User: How does this nanobody sit on its target, a fungal N-terminal domain-containing protein from Aspergillaceae?

Target: MEERNQNIVDYNESLRKISNSLENALKTFGPSSRQYQTIIEMLKDCLQDLENESQQQSTAQVIDADTLSIAMGFLEIGK

Starting nanobody: QVQLVESGGGLVQAGGSLRLSCAASGRTLLINVMGWFRQAPGKERESVAAISGQSGRTHYADSVKGRFTISRDNSKNTVYLQMNSLKPEDTAVYYCAAGLFTISDYESDYKYWGQGTQVTVSS

Predicted structure:
């Protein structure tokens, strides 16, 4: 049985961890680096999963607006 | 889910103005970009304008810069396209689109689409 099909993802914690990793990679490698862009793809995957679960009403989590805003802000950096 | 409903299209004389509206309803928290595409008869659908929810940054196709203005009212999840100095070549079906990430000219980056509204600019 695959773990992701039966686990409740803590999206607030996931977004905080991804945001911290993005901040560190941004400072260390810069926004054009492979290291930063790899974590951006992780952010996009997380947001896509959250959107899909929200649209299918499969999560009851309350998403912290500040946490979400900080994470989504990284999508605008390096533009 | 998320629904996008356009309004404001119609027939207008060249040099005239129209204002298009697009209201997003449903679970819109994750929508970060909204914009407008258009498709004229016999042409591919093209990006017209887009606005980012986080930064408010805007982008315009070269053909509409200085004539069209995109704006947003986040309290109502509504995007507007003010179209001034309209030309016959602006005649098209205008589509509202919404996505999760950033401004893009590519249709595949927009998850949600409206039904389209006709804009016809006569000579």
């Amino acid at each position: 049985m695959e773990e992701r099909n039966q686990n409740i993802v803590d999206y607030n914690e996931s977004l905080r961890k991804i945001s911290n990793s993005l901040e560190n990679a941004l400072k260390t490698f810069g926004p054009s680096s492979r290291q930063y862009q790899t974590i951006i793809e992780m952010l996009k995957d997380c947001l896509q999963d959250l959107e899909n679960e929200s649209q299918q009403q499969s999560t009851a989590q309350v998403i912290d607006a500040d946490t979400l805003s900080i994470a989504m802000g990284f999508l605008e950096i390096g533009k | 889910q998320v629904q996008l409903v356009e309004s404001g299209g119609g027939l207008v004389q060249a040099g005239g103005s129209l204002r298009l509206s697009c209201a997003a309803s449903g679970r819109t928290l994750l929508i970060n970009v909204m914009g407008w595409f258009r498709q004229a008869p016999g042409k591919e659908r093209e990006s017209v304008a887009a606005i980012s929810g986080q930064s408010g940054r805007t982008h315009y196709a070269d053909s509409v810069k200085g004539r069209f203005t995109i704006s947003r009212d986040n309290s109502k999840n509504t995007v507007y396209l003010q179209m001034n100095s309209l030309k016959p070549e602006d005649t098209a079906v205008y589509y509202c689109a919404a996505g999760l990430f950033t401004i893009s000219d590519y249709e595949s980056d927009y998850k949600y689409w409206g039904q389209g509204t006709q804009v016809t600019v006569s000579s």

Advisor: All structures and binding changes here are computed, and none is confirmed by measurement. Numbering runs sequentially along each chain, without an antibody scheme.

The site is mostly helical. In the binder's CDR1, L30 lies against target L50, E51 and L68, and N32 against target M72. In CDR2, S52 and S55 hydrogen-bond to target E76, which also forms a salt bridge with binder R57. In CDR3, F101 rests on target K44 and L47, while L100, K111 and Y112 gather around target E51.

User: Each round mutates the running best, initially this design. Summarise the binding consequence of R27→Q/T102→E.

Advisor: Enhanced binding is predicted, so this becomes the running best. In CDR1, R27 hydrogen-bonds to the backbone of target S54, whereas Q27 only grazes that residue. In CDR3, T102 hardly reaches the target, but E102 forms a salt bridge with target K44 and leans on K79. An acid between lysines plausibly explains the gain, though neither mutation is isolated.

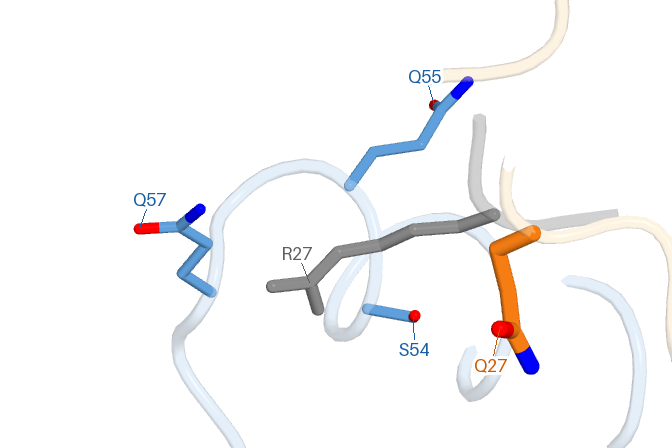
R27→Q near target S54, Q55 and Q57, with the old side chain gray, the new one orange and target residues blue. Throughout, dashed lines are the polar contacts of just the one model drawn; some don't hold up in repeat predictions, and the text doesn't count them.

User: Does Y112→L make it a weaker binder?

Advisor: Yes, far weaker in the prediction. Binder Y112 presses against target E51 and hydrogen-bonds to it, and leucine has no polar group to offer that acid. The variant has no reliable pose, so this explanation is an inference.

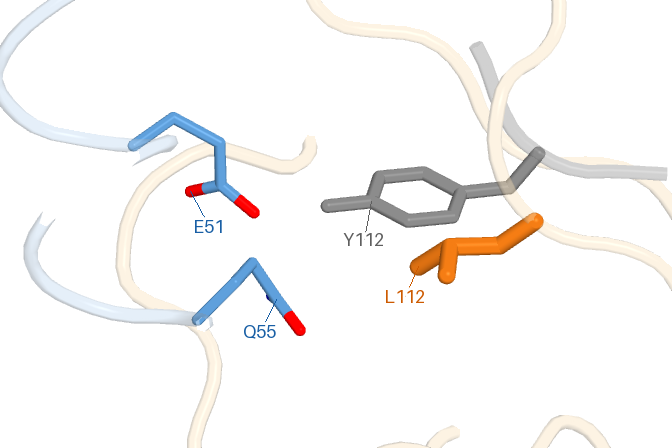
Y112→L beside target E51 and Q55.

User: Predict the consequence of F101→T/Y112→F for target engagement.

Advisor: Much weaker engagement is expected, with no dependable pose. Threonine has less surface to lay on target K44 and L47, and phenylalanine lacks the hydroxyl that reaches target E51. Either loss could matter.

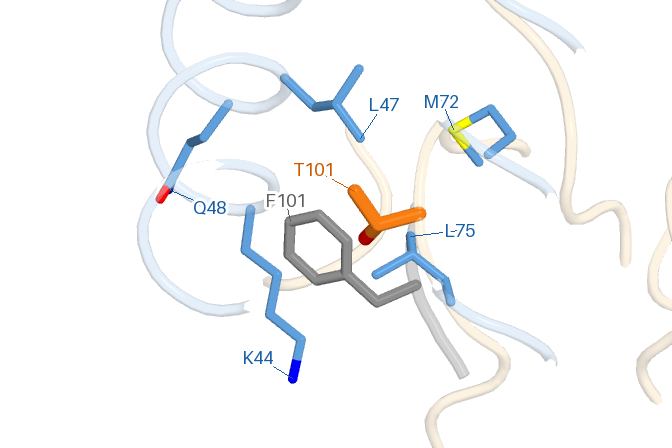
F101→T with target K44, L47, Q48, M72 and L75.

User: How does binding shift, if at all, with F101→L/K111→D?

Advisor: It is predicted to shift sharply downward, and the placement becomes uncertain. Binder K111 touches target E51 and hydrogen-bonds to target N52, so aspartate would put like charges together. Leucine also removes the ring at 101, and the effects cannot be separated.

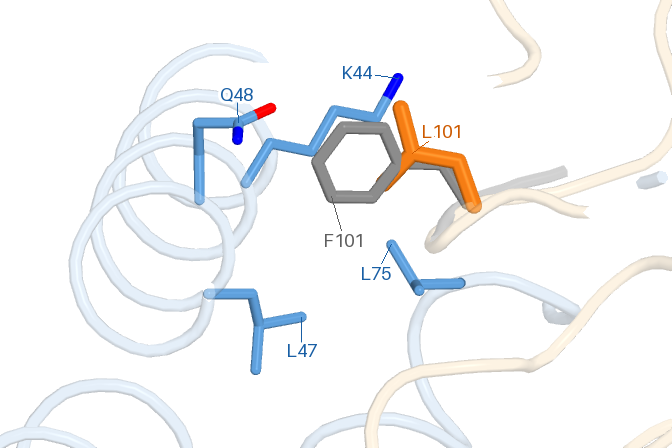
F101→L, laid onto the earlier design's pose, with target K44, L47, Q48 and L75.

User: What does F101→Q/Y112→S do to affinity?

Advisor: It leaves predicted affinity about level, and the running best stays. Binder Q101 trades the ring's packing for a hydrogen bond to the backbone of target K44, and S112 bonds to target Q55 instead of E51. Elsewhere, binder Q54 gains hydrogen bonds to target S69, while binder L30 and L100 lose some packing. New polar contacts seem to compensate, so neither ring is indispensable.

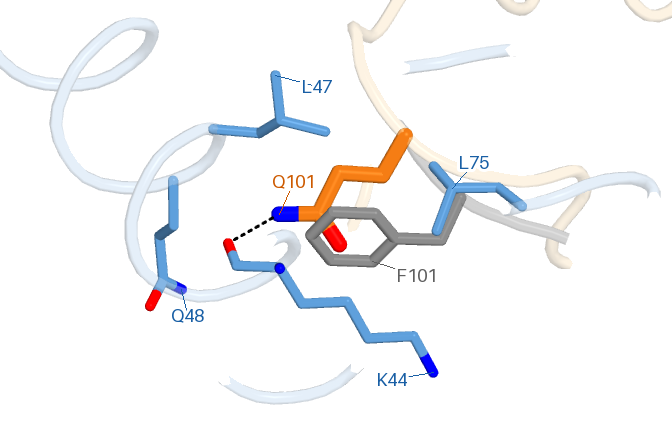
F101→Q with target K44, L47, Q48 and L75.

User: Could L30→P/Y112→L boost binding?

Advisor: No, it is predicted to reduce binding greatly, and no convincing pose emerges. Proline could bend CDR1 away from target L50, E51 and L68, but Y112→L is already damaging alone, so proline's share is unknown.

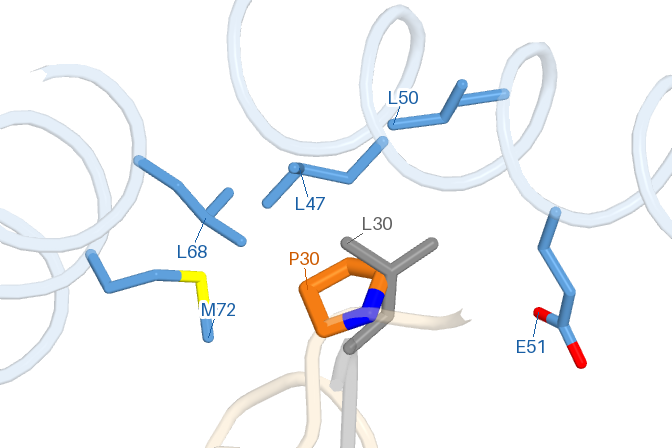
L30→P among target L47, L50, E51, L68 and M72.

User: Summarise the binding consequence of F101→W.

Advisor: Reduced binding is predicted. Binder F101 lies against target L47 and K44, whose long stem offers a nonpolar surface. Tryptophan's larger ring may fit there poorly, though its pose is too uncertain to show this.

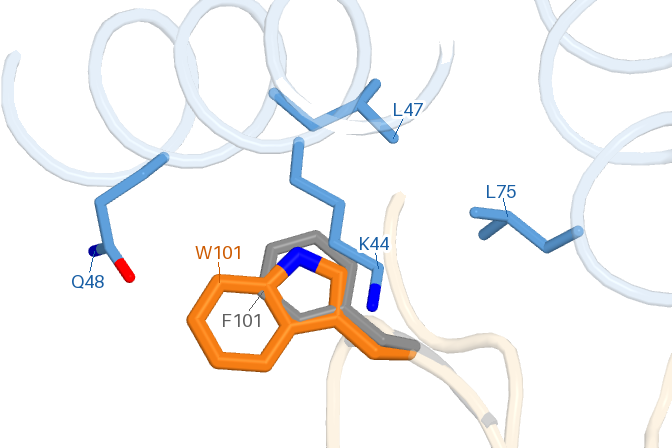
F101→W beside target K44, L47, Q48 and L75.

User: Does F101→G weaken binding?

Advisor: Yes, the prediction is far weaker, with no settled pose. Glycine has no side chain to cover target K44 and L47 or to make a substitute bond, and it may loosen CDR3.

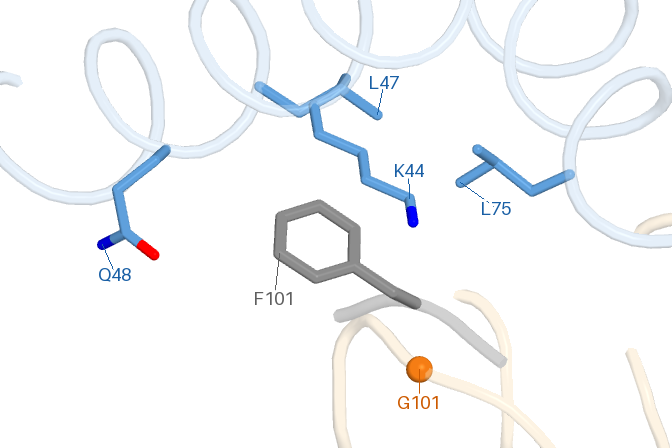
F101→G with target K44, L47, Q48 and L75.

User: Predict the consequence of L30→N/Y112→L for engagement.

Advisor: Far weaker engagement is expected, again without a trustworthy pose. Asparagine would bring a polar amide to target L50 and L68, which seem better suited to leucine. However, Y112→L could account for the drop by itself.

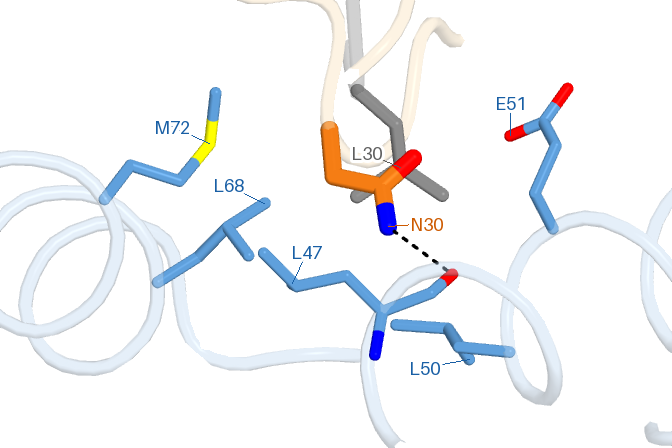
L30→N among target L47, L50, E51, L68 and M72.

User: Which way does binding shift with Q54→F/E102→Y, if at all?

Advisor: It shifts downward in the prediction. Binder Q54 lies against target M72 and E76, where a ring may be awkward, and tyrosine at 102 cannot keep the salt bridge to target K44. With both changed and the pose unresolved, the cause stays open.

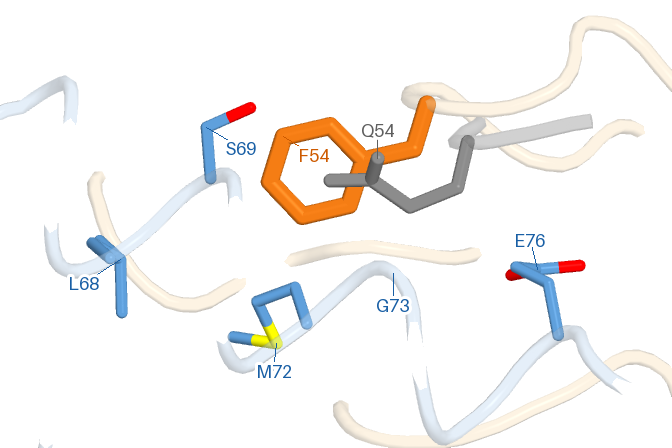
Q54→F near target L68, S69, M72, G73 and E76.

User: What does K111→T/Y112→L do to affinity?

Advisor: It greatly reduces predicted affinity and leaves the pose in doubt. The binder gives up both a positive charge and a hydrogen-bond donor beside target E51. Since Y112→L is costly alone, this says little about threonine.

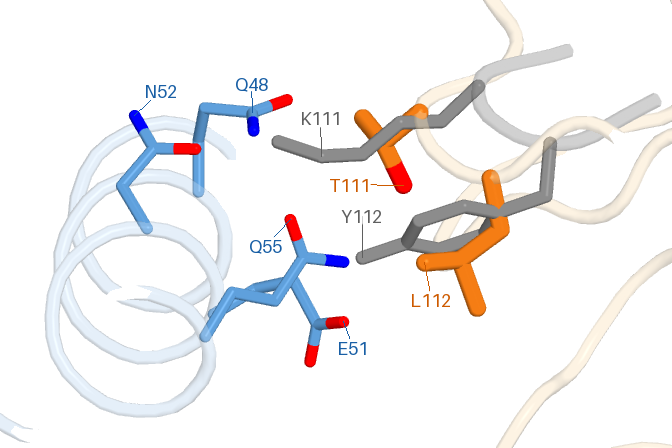
K111→T/Y112→L with target Q48, E51, N52 and Q55.

User: Could L29→G/G53→L boost binding?

Advisor: Yes, it is predicted to, and both mutations join the running best. Binder L29 rests on target L68, which G29 merely brushes, and position 53 makes no steady target contact before or after. The gains lie elsewhere: binder K111 forms a salt bridge with target E51, and binder Q54 bonds to the backbone of target S69 and touches G73. Binder S52 loses its hydrogen bond to target E76. The loops may be settling differently, but neither mutation can be credited alone.

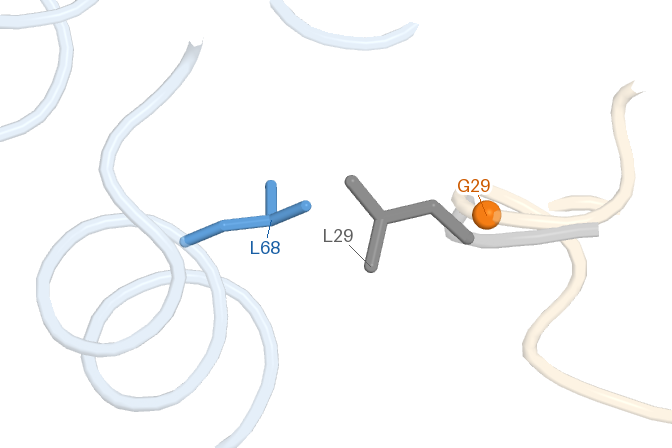
L29→G beside target L68.

User: Summarise the binding consequence of L30→I/E102→A.

Advisor: Greatly reduced binding is predicted, with no reliable placement. Alanine removes the salt bridge to target K44, and isoleucine, branching nearer the backbone, may fit target L50 and L68 differently. Either or both could be responsible.

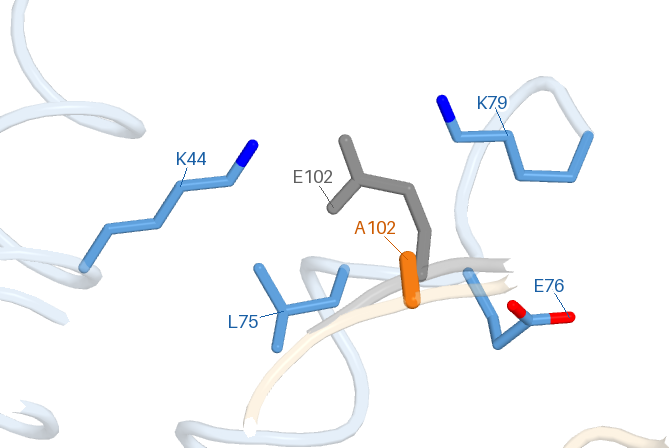
E102→A, laid onto the earlier design's pose, with target K44, L75, E76 and K79.

User: Does F101→Y make it a weaker binder?

Advisor: Yes, much weaker according to the prediction. Binder F101 now touches target L75 as well as K44 and L47. The added hydroxyl may crowd that patch or lack a bonding partner, though no firm pose is available to check.

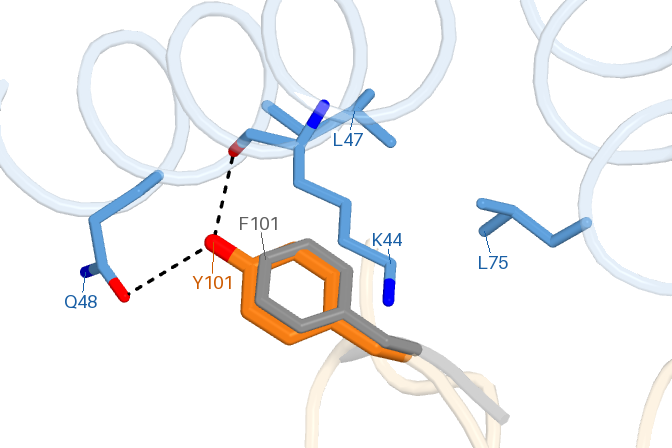
F101→Y beside target K44, L47, Q48 and L75.

User: Predict the consequence of Q54→V/F101→R for engagement.

Advisor: The modelled engagement is much weaker, with an uncertain pose. Valine's side chain cannot replace the hydrogen bond from binder Q54 to target S69, and arginine would bring positive charge next to target K44. Their separate costs are unknown.

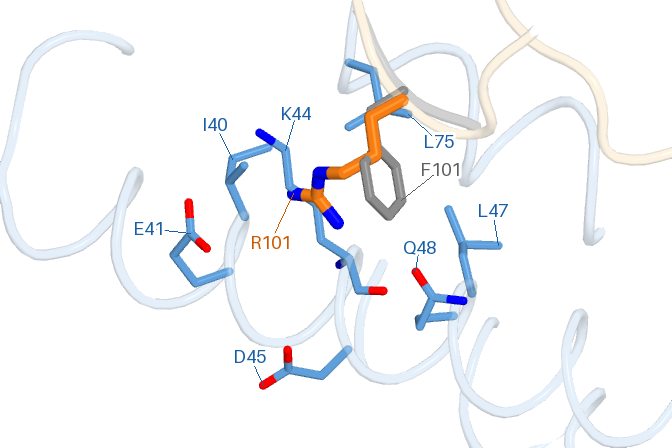
F101→R, laid onto the earlier design's pose, with target I40, E41, K44, D45, L47, Q48 and L75.

User: How does binding shift, if at all, with S52→F?

Advisor: It is predicted to shift upward, giving a new running best. Binder S52 by now only rests against target E76, and phenylalanine keeps that contact, perhaps covering more of the glutamate's stem. Binder R57 swaps packing on target K79 for a hydrogen bond to its backbone, and binder Y112 gains one to target Q55. Some neighbouring CDR2 packing is lost, so the benefit may partly reflect repositioning.

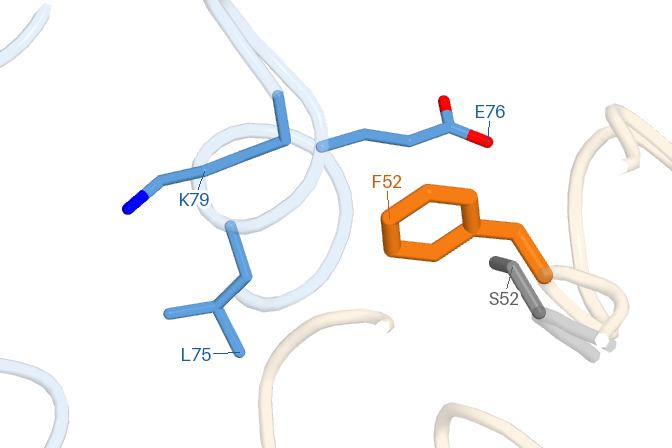
S52→F beside target L75, E76 and K79.

User: What does F52→L do to affinity?

Advisor: It reduces predicted affinity sharply. Leucine still touches target E76, and nearby CDR2 residues gain some packing, but binder R57 loses its backbone bond to target K79 and binder F101 loses target L75. Greasiness alone evidently isn't enough, and the flat ring may hold the loops in better register.

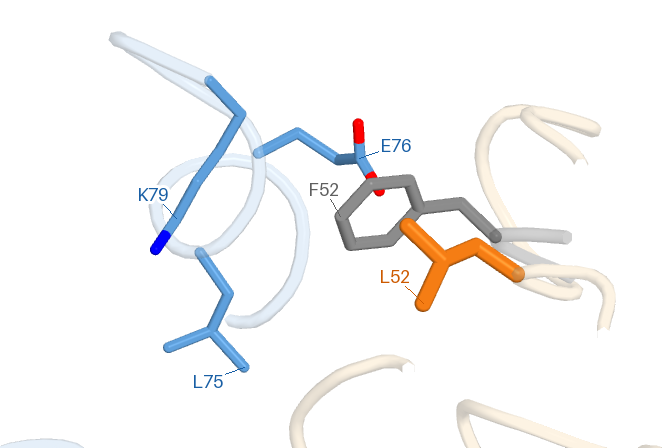
F52→L beside target L75, E76 and K79.

User: Could F52→L/F101→Y boost binding?

Advisor: No, predicted binding falls steeply, and no credible pose remains. The variant alters both the ring against target E76 and the ring against target K44, L47 and L75. Each mutation is harmful alone, and pairing them brings no rescue.

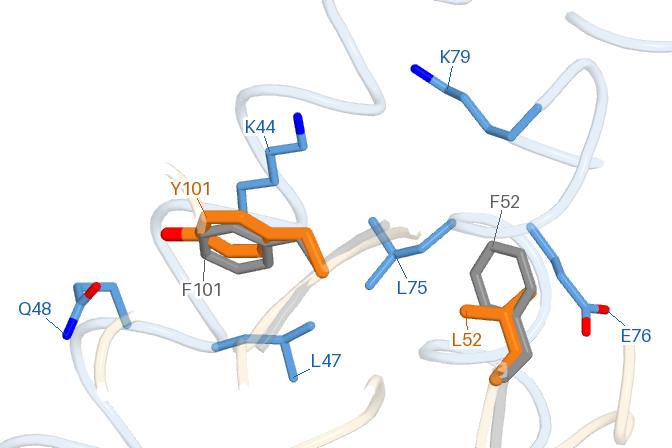
F52→L/F101→Y, laid onto the earlier design's pose, with target K44, L47, Q48, L75, E76 and K79.

User: Summarise the binding consequence of Q27→R/E102→T.

Advisor: Greatly reduced binding is predicted on restoring these starting residues. Binder R27 regains its hydrogen bond to the backbone of target S54 and bonds to target Q55. T102 still touches target K79 but has no salt bridge to K44. That suggests the bridge outweighs the arginine's contacts, although the mutations again move together.

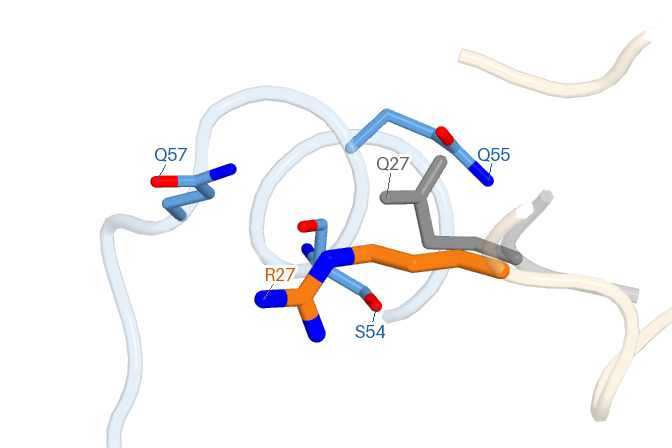
Q27→R near target S54, Q55 and Q57.

User: Which design is best overall?

Advisor: The one from round 16, carrying R27→Q/L29→G/S52→F/G53→L/T102→E. It is predicted to bind far better than the start, with a confidently modelled interface.

Final nanobody: QVQLVESGGGLVQAGGSLRLSCAASGQTGLINVMGWFRQAPGKERESVAAIFLQSGRTHYADSVKGRFTISRDNSKNTVYLQMNSLKPEDTAVYYCAAGLFEISDYESDYKYWGQGTQVTVSS

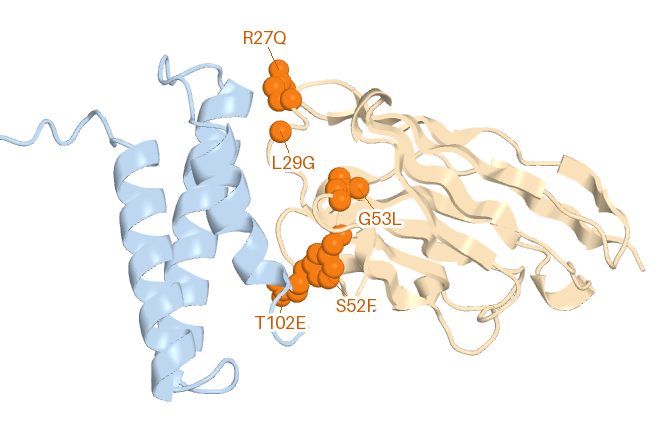
The whole final complex, with the target pale blue, the binder pale orange and side chains that differ from the start as orange spheres.

User: What does this target want from a binder?

Advisor: The predictions favor nonpolar packing bordered by matched charges and hydrogen bonds. In CDR3, they favor phenylalanine at 101 against target K44, L47 and L75, an acid at 102 for target K44, and lysine at 111 and tyrosine at 112 for target E51. The pair Q101 and S112 is a roughly equal alternative in an earlier design.

In CDR2, they favor phenylalanine at 52 against target E76, with binder Q54, S55 and R57 hydrogen-bonding to target S69, E76 and K79. In CDR1, the best design keeps L30 on target L50 and L68, and N32 on target M72, while contacts from binder 27 and 29 appear expendable. Support for 27, 29, 30, 53, 54, 102 and 111 comes only from paired mutations, and 32, 55 and 57 are never varied.

The clearest things to avoid are glycine, tryptophan or tyrosine at 101 and leucine at 52 or 112, each predicted to weaken binding on its own. More tentatively, avoid removing the acid at 102 or placing like charges beside target K44 and E51.